The target is TrmY, a bacterial tRNA (pseudouridine(54)-N(1))-methyltransferase, and the binder is an 84-residue minibinder with three helices.

Target sequence: MRFFVLRARKGPTSPAAVGRAMGYPDHFEVIAHSVVSALMISKQTRNDVVFHVVLEGSPVPPVTVTFNSASMGSLGGFDEASIADVFRRILKPAADLTKEEQLEVEPGIQLCKISFEALIRGLSGRMPVYILDKKGDDIRSAKFTGDCAFIFTDHIPMQKKTLSLLKRLGVRGLSLGPKVLFAAHCITVVHNELDRREAVG

Starting binder: SKKIRFKYPETSFIINEILSVGISKAKSKQKKEGQKELSEAANAMLNYKKSKKILKKIFKKYEPTLIKYGLPKQAKEIKKKLSQ

The predicted pose of the binder on its target:
């Protein structure tokens, strides 16, 4: 299983907020593109991915949406508008969730109030966790021998306290190459490296 | 078979994720690994202390699955915990 985490600092946390975010390339577009890159290949849904989208925008942050590609149905399309319709549906109960509550809103799609930091604490106790870093280990030489988690963010820099926590939890830096790529493109690069290793072995 | 042991306090999120992933693996080529993860989740449910109401909801959803994948003893233990 491949675990992907997108931290969306401006990600909408209600159906109405999705509608307002759709007119703006940086608020919802990164989420929509990352959903497609994490969960899909050409004309097919992957079956070995868990994708966590941590929404930290108004009105009720945090809201974490979890997609299990092995058990989810069709998203209805691959364009931003189709993905926005998915988020409008699944965010309806977000304001009424309690902190320990997990809700399966659609097959393979779950909603909860877990924060980014709490999510990474949980993952780091179960599997190796990576964050993209130009100074990190080259992905081509890194060893992936089981379940692994990969952290992606929007363009907003993480606070120093958050980066220090990730290091203390054993989160490792990973370099994909010399260029800074969009989050969705980074997800595709990670997938391609893992896909190539599975094809060999 | 090769997974990191549960190192952090049990939360409903962690328990539910391990259950969901374990089921997906148990239905796939990784059946033994999925069963091991389901066993780890059942143990986490036995140690879960934050909310009996939340644990009852998780157990109601997953009890048949625990039995199906070879964990009827652990399912009985969780059921006992919830009835006390």
């Amino acid at each position: 299983m491949r675990f992907f985490v997108l931290r969306a600092r401006k990600g909408p946390t209600s159906p109405a907020a999705v509608g307002r975010a759709m007119g703006y390339p940086d608020h919802f577009e990164v989420i929509a593109h990352s959903v497609v890159s994490a969960l899909m290949i050409s004309k097919q849904t992957r079956n070995d991915v868990v994708f966590h989208v941590v929404l930290e925008g108004s009105p009720v942050p945090p809201v974490t949406v979890t997609f299990n590609s092995a058990s989810m149905g069709s998203l209805g399309g691959f364009d931003e508008a189709s993905i926005a319709d998915v988020f409008r549906r699944i965010l309806k109960p977000a304001a009424d969730l309690t902190k320990e509550e997990q809700l399966e809103v659609e097959p393979g799609i779950q909603l909860c109030k877990i924060s980014f930091e709490a999510l990474i604490r949980g993952l780091s106790g179960r599997m190796p966790v990576y964050i993209l870093d130009k100074k990190g280990d080259d992905i081509r030489s890194a060893k992936f021998t089981g379940d692994c988690a990969f952290i992606f963010t929007d363009h907003i820099p993480m606070q120093k306290k958050t980066l220090s926590l990730l290091k203390r939890l054993g989160v490792r830096g990973l370099s994909l190459g010399p260029k800074v790529l969009f989050a969705a493109h980074c997800i595709t690069v990670v997938h391609n490296e893992l896909d190539r290793r599975e094809a060999v072995g | 078979s090769k997974k990191i042991r549960f190192k952090y306090p049990e939360t409903s999120f962690i328990i539910n994720e391990i259950l969901s992933v374990g089921i997906s693996k148990a239905k796939s080529k990784q059946k033994k690994e999925g069963q091991k993860e389901l066993s780890e989740a059942a143990n986490a449910m036995l140690n879960y202390k934050k909310s009996k109401k939340i644990l009852k909801k998780i157990f109601k959803k997953y009890e048949p699955t625990l039995i199906k994948y070879g964990l009827p003893k652990q399912a009985k233990e969780i059921k006992k915990k919830l009835s006390q």

The site spans the target's strand residues F3, H52, N68 and C112, the adjoining I114, and a helical stretch from A118 to R126. Around them lie the acidic E100, E101, E104 and D147. All structures and outcomes here are computed, not measured: each effect comes from comparing how a model scores the predicted interfaces.

Every mutation is in the binder. Each mutant is built from, and compared with, the best design so far, called the reference.

## Mutant 1: position 16

What does N16->D in helix 1 do?

Result: The mutant ranks far lower and is set aside. Like the asparagine, D16 rests against the target's Q102, and it adds a hydrogen bond to Q110. However, binder S12 loses its backbone hydrogen bond to the target's E100, and binder I4 and Y8 each give up a contact. A negative charge may be unwelcome near this acidic stretch of the target.

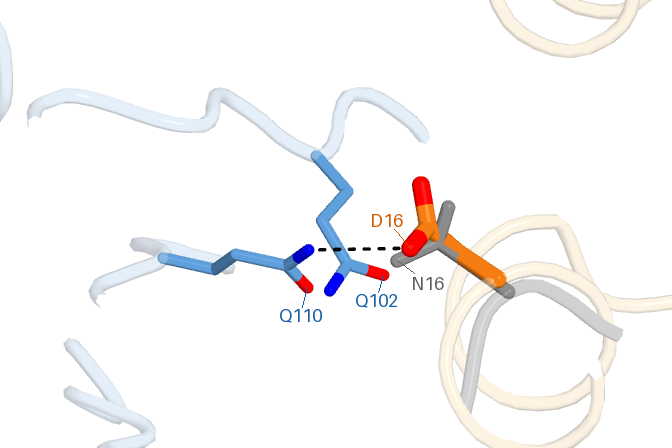
N16->D beside the target's Q102 and Q110, with the old side chain gray, the new one orange and target residues blue. The close-ups each come from a single predicted structure, whose polar contacts are dashed; the text follows the consensus of the predictions, so the two can differ.

## Mutant 2: position 37

How does E37->D in helix 2 compare?

Result: The score is essentially unchanged, so the reference stays. The side chain is shorter but still negative, and still close to the target's negative D147. Any repulsion between them presumably persists.

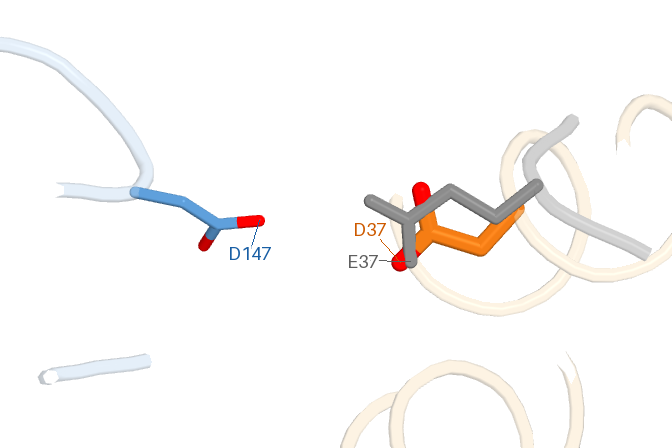
E37->D near the target's D147.

## Mutant 3: positions 4, 35 and 37

What happens when I4->S in the opening loop joins Q35->R and E37->D in helix 2?

Result: This mutant ranks higher and becomes the reference, carrying all three mutations forward. S4 gives up the isoleucine's contacts with the target's G125 and R126, while binder Y8 leaves the target's L169 and meets R126. Position 35 makes no lasting contact before or after. E37->D alone is neutral, which points toward the other mutations or the combination, but the contacts do not explain the gain.

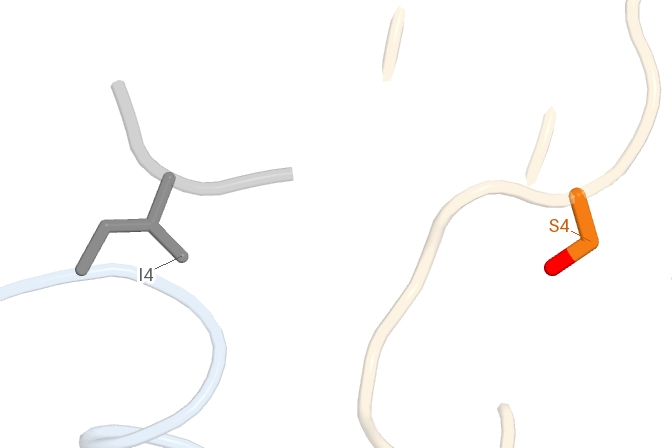
I4->S, with the old binder overlaid on the new pose and no target residue near enough to draw.

## Mutant 4: positions 7, 11 and 18

Where do K7->I and T11->N in the opening loop, with I18->V in helix 1, leave the design?

Result: It is far inferior by the score, and the model cannot place it reliably. In the reference, K7 has no regular partner, T11 grazes the target's E100, and I18 lies against the target's R126. Valine might cover that arginine less well, but the three effects cannot be separated.

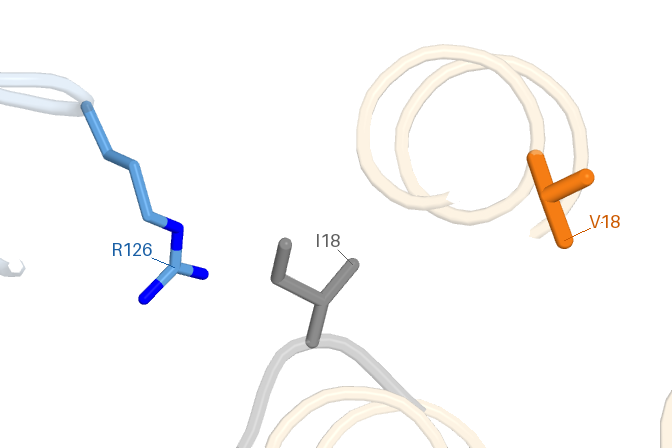
I18->V, overlaid on the earlier pose beside the target's R126.

## Mutant 5: positions 25, 30 and 61

What follows from K25->Y in helix 1, Q30->V in the next loop and K61->R in helix 3?

Result: The ranking drops sharply, and the binder's placement becomes uncertain. In the reference, K25 touches the target's M1 and forms a salt bridge with D147, which uncharged tyrosine cannot do. Binder Q30 only brushes that same M1. K61 pairs with the target's E104, and arginine keeps the necessary charge. Losing K25's bridge is therefore a plausible cause, though unproven.

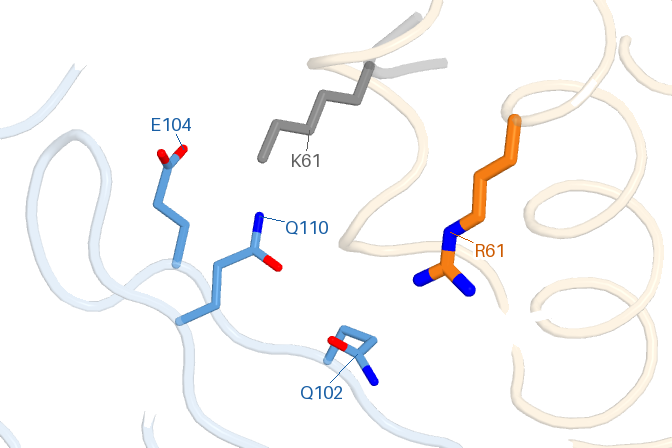
K61->R, overlaid on the earlier pose near the target's Q102, E104 and Q110.

## Mutant 6: positions 14, 25 and 54

How does the binder fare with I14->Q and K25->E in helix 1, plus I54->K in helix 3?

Result: The trio is predicted to destabilize the complex greatly. Q14 keeps the contact with the target's G122 and reaches R126, but puts a polar group where a hydrophobic one was. E25 still touches the target's M1, yet its reversed charge ends the salt bridge with D147. K54 loses the isoleucine's contact with the target's E100. The pose shifts, and new contacts, including a bridge from binder E10 to target R121, evidently do not compensate.

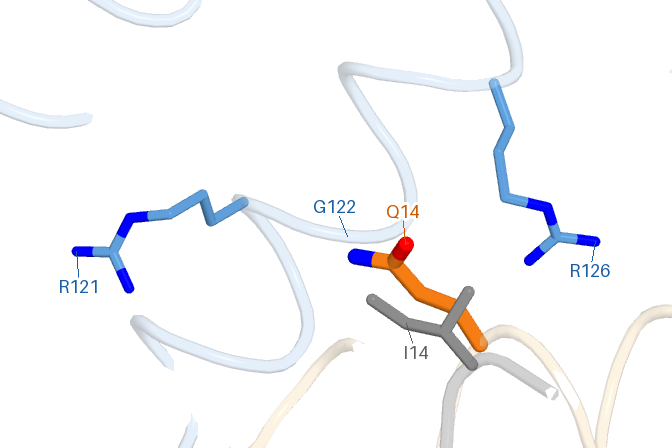
I14->Q beside the target's R121, G122 and R126.

## Mutant 7: positions 8, 11 and 25

What comes of Y8->H and T11->R in the opening loop together with K25->Y?

Result: The mutant falls far below the reference, with no trustworthy binding pose. The reference's Y8 lies along the target's G122, G125 and R126, and histidine offers a smaller, more polar ring. R11 replaces a threonine at the fringe of the interface. K25 again loses the charge that pairs with the target's D147, although its companions could equally be responsible.

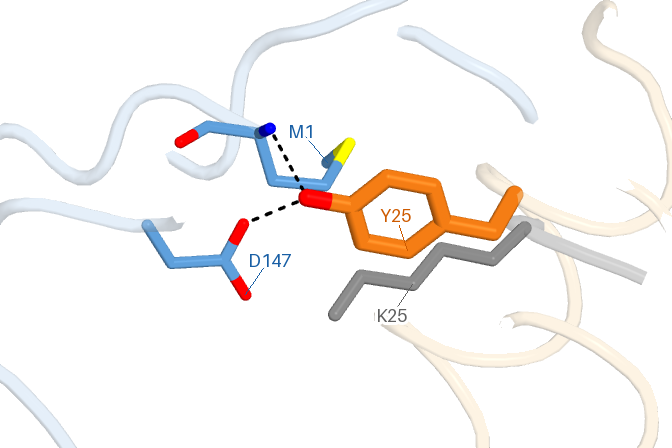
K25->Y near the target's M1 and D147.

## Mutant 8: positions 7, 13 and 61

What is the effect of K7->D, F13->E in helix 1 and K61->R?

Result: By the score this design is much inferior, and the model finds no convincing fit. The reference's F13 nestles among the target's H52, Q102, C112, I114 and L119. Burying a charged glutamate in this largely hydrophobic patch is probably costly. The charge reversal at position 7, which has no stable contact, and the conservative change at 61 may also contribute.

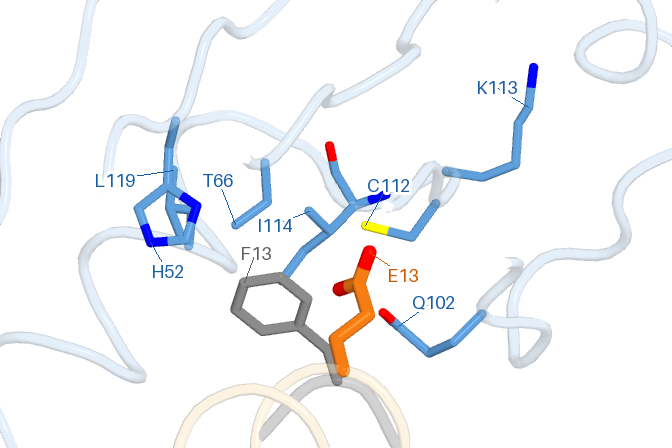
F13->E, overlaid on the earlier pose among target residues including H52, C112, I114 and L119.

## Mutant 9: positions 7, 12 and 24

How do K7->Q and two helix 1 mutations, S12->Q and S24->N, affect the ranking?

Result: They lower it substantially. S12 holds the target's E100 through hydrogen bonds involving both backbone and side chain. Q12 keeps only the bond to that glutamate's backbone, and binder Y48 loses its bond to E100 too. N24 retains the serine's hydrogen bond to the target's N68 and adds contacts with A70 and S71, while position 7 stays unengaged. The small serine may allow a close approach that glutamine prevents.

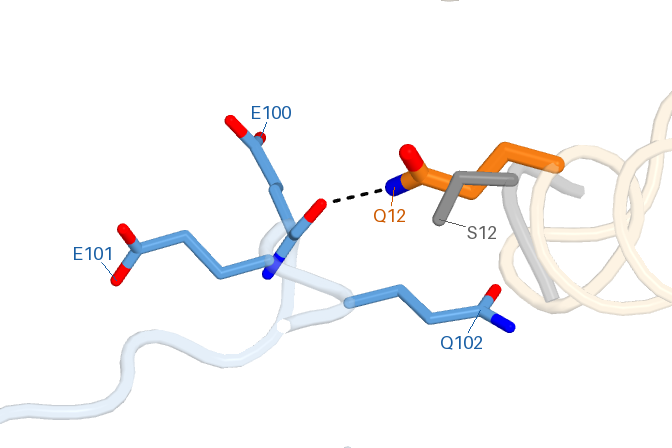
S12->Q beside the target's E100, E101 and Q102.

## Mutant 10: positions 8, 17 and 18

What if Y8->M is combined with E17->L and I18->V in helix 1?

Result: The combination ranks far lower. M8 meets the target's R121 instead of G122, G125 and R126. L17 lies against the target's F3 and H52, giving up the glutamate's hydrogen bond to H52 and salt bridge with R126. V18 still touches that arginine, and binder E40 now pairs with it. Elsewhere, binder S20 loses its hydrogen bond to the target's N68. No single mutation can be blamed.

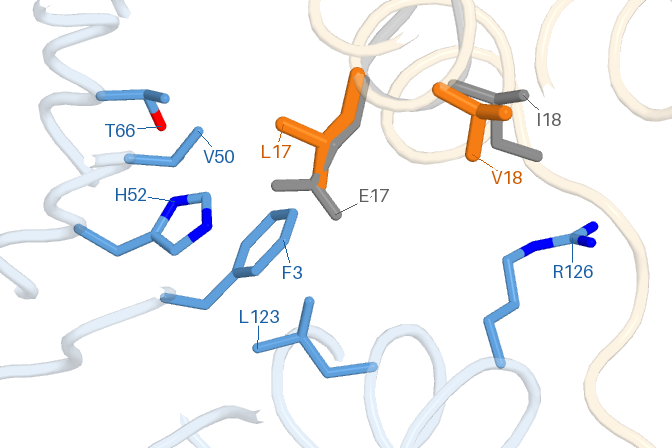
E17->L and I18->V near target residues including F3, H52 and R126.

## Mutant 11: positions 13, 17 and 61

How does a mutant carrying F13->M, E17->R and K61->D perform?

Result: A large destabilization is predicted, and the pose is unresolved. Methionine is hydrophobic but lacks the flat ring that F13 sets against the target's H52, C112, I114 and L119. The other mutations reverse salt-bridging charges: in the old pose, R17 would face the target's R126, and D61 the target's E104. Any of these could be damaging.

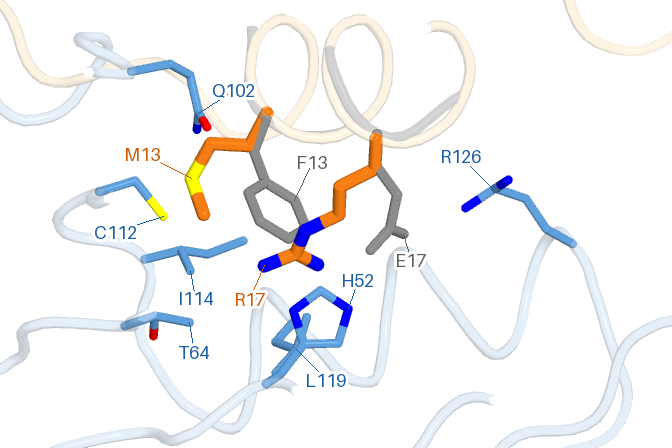
F13->M and E17->R, overlaid on the earlier pose near target residues including H52, I114, L119 and R126.

## Mutant 12: positions 7, 14 and 17

What do K7->I, I14->F and E17->L do together?

Result: The mutant is superior by the score, and all three mutations enter the reference. Where I14 touches only the target's G122, F14 also reaches I114, L119 and L123. L17 rests on the target's F3 and H52, and binder D37 and E40 take over the pairing with R126. I7 has no lasting contact, and binder Y8 comes away from the target.

Broader hydrophobic coverage is a likely explanation, though no mutation is isolated. K7->I and E17->L also occur in mutants 4 and 10, respectively, so a losing combination need not condemn its members.

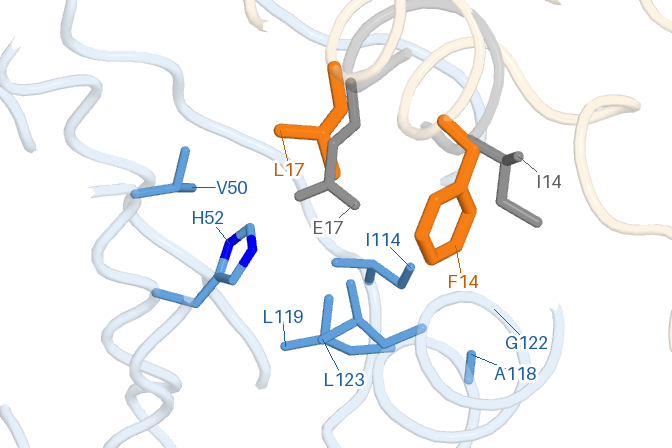
E17->L and I14->F against target residues including H52, I114, L119, G122 and L123.

## Mutant 13: positions 8, 13 and 14

What happens with Y8->I, F13->S and F14->Y?

Result: This design ranks far lower and has no dependable placement. Serine removes the ring that covers the target's H52, C112, I114 and L119. Tyrosine at 14 keeps a ring but could push a hydroxyl toward the target's leucines. Since the reference's Y8 has no regular partner, disruption of the paired phenylalanines seems the likelier cause.

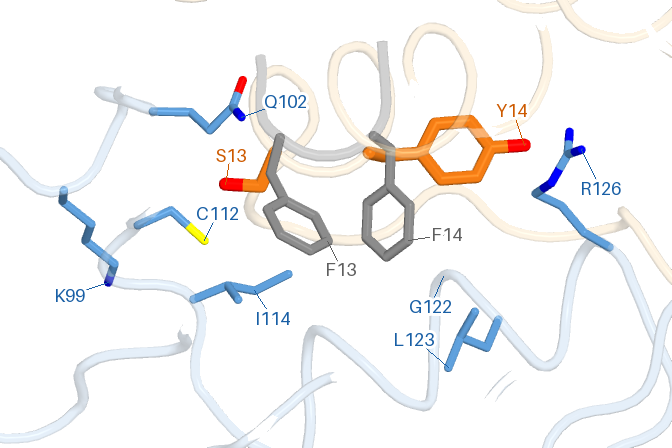
F13->S and F14->Y near target residues including C112, I114, G122 and L123.

## Mutant 14: positions 4, 18 and 40

How does the design respond to S4->T, I18->S and, in helix 2, E40->I?

Result: It ranks about level with the reference, which is retained. Position 4 stays clear of the target. S18 loses the isoleucine's contact with the target's R126, and I40 loses the glutamate's salt bridge to it. Both interactions appear dispensable here, perhaps because binder D37 can still pair with the arginine.

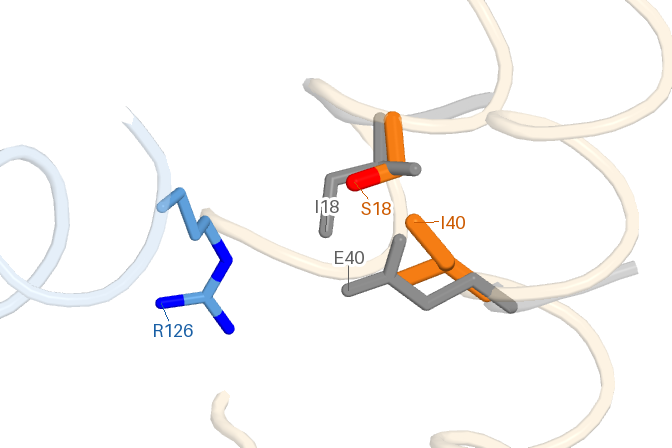
I18->S and E40->I around the target's R126.

## Mutant 15: positions 12, 13 and 21

What is the outcome of S12->R, F13->S and V21->L, all in helix 1?

Result: The mutant is greatly inferior by the score, and its position on the target is uncertain. Arginine could complement the target's E100 in charge, but may be too bulky to replace S12's close hydrogen bonding. F13 again loses its ring, while leucine enlarges the side chain facing the target's F3. Every F13 replacement so far accompanies a steep fall, though always with other mutations.

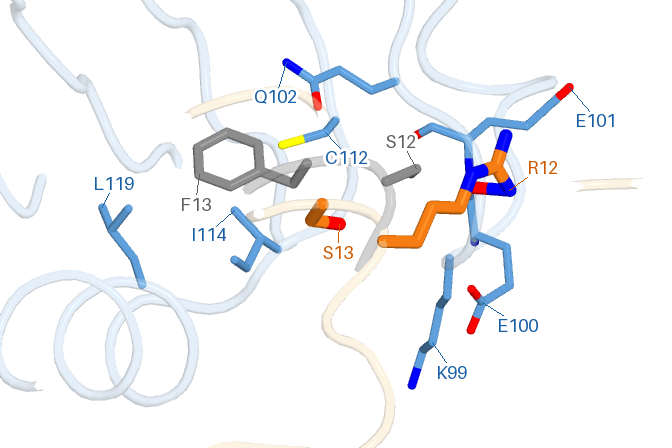
F13->S and S12->R near target residues including E100, Q102, C112, I114 and L119.

## Mutant 16: positions 6, 16 and 37

Where does the binder stand after F6->I in the opening loop, N16->R and D37->V?

Result: It stands far lower in the ranking. R16 still touches the target's Q102 but lacks the asparagine's hydrogen bond to it. V37 cannot keep the salt bridge with the target's R126, and I6 loses a faint contact with G125. Binder S12 and Y48 also lose hydrogen bonds to the target's E100. Together with mutant 1, this suggests that position 16 prefers a neutral side chain, although here the blame may be shared.

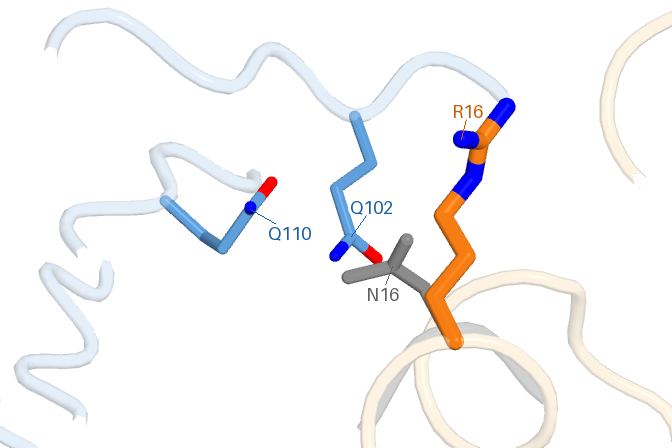
N16->R beside the target's Q102 and Q110.

## Mutant 17: position 9

What does P9->A in the opening loop do by itself?

Result: It is predicted to destabilize the complex severely, leaving no credible pose. P9 has no persistent contact with the target, so lost contacts do not explain this. Proline restricts the backbone, and it may hold the loop in a shape that presents helix 1 to the site.

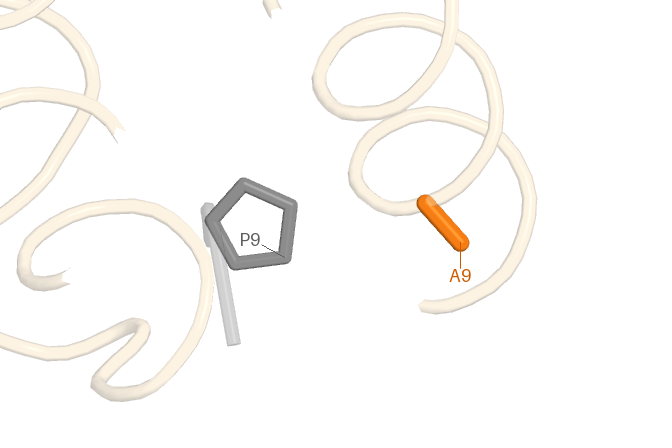
P9->A, overlaid on the earlier pose, with no target residue close enough to draw.

## Mutant 18: position 8

And what does Y8->V in the same loop do by itself?

Result: The mutation is predicted to stabilize the complex and joins the reference. The tyrosine has no regular partner, and valine only skims the target's R126. However, binder I7 gains a backbone hydrogen bond to R126, and binder K50 gains a salt bridge with the target's E100. The compact valine may let the loop settle closer. Histidine, methionine and isoleucine at this position appear only in losing combinations, so their own effects remain unknown.

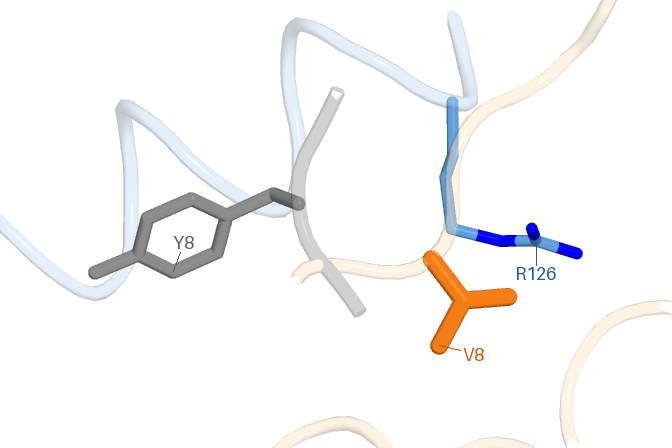
Y8->V near the target's R126, with the old binder overlaid on the new pose.

## The overall best

Mutant 18 is the best design, ranking far above the start with a confidently predicted interface. It carries I4->S, K7->I, Y8->V, I14->F, E17->L, Q35->R and E37->D.

Final binder: SKKSRFIVPETSFFINLILSVGISKAKSKQKKEGRKDLSEAANAMLNYKKSKKILKKIFKKYEPTLIKYGLPKQAKEIKKKLSQ

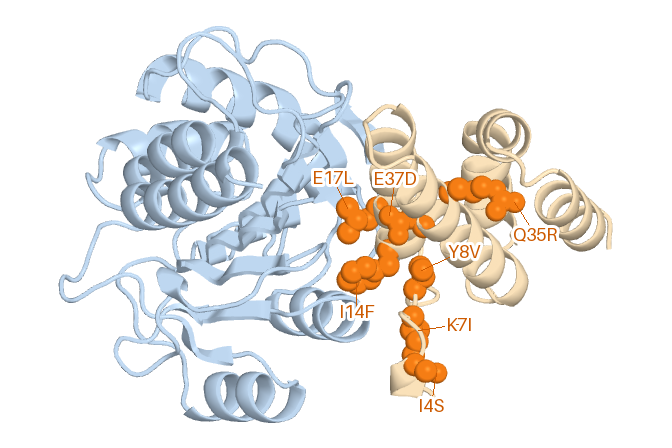
The final complex, with the target pale blue, the binder pale orange and side chains that differ from the start as orange spheres.

## What this target wants

The predictions favor a hydrophobic face on binder helix 1. Phenylalanines at 13 and 14 cover the target's patch around C112, I114, L119 and L123, while L17 and V21 meet the target's F3. Most evidence for these positions comes from combined mutations.

Around that core, they favor a small hydrogen-bonding serine at binder position 12 for the target's E100, and a neutral asparagine at 16 for Q102. The best design also keeps binder K25, K50 and K61 opposite the target's D147, E100 and E104, respectively, and binder D37 opposite R126. In the opening loop, single mutations support proline at 9 and valine over tyrosine at 8. Binder positions 4, 18 and 40 appear tolerant.

The predictions argue against replacing the binder's F13 or P9, placing polar groups at 14, charging 16, enlarging 12 or removing the positive charge at 25. An added hydrogen bond is not enough when contacts elsewhere are lost.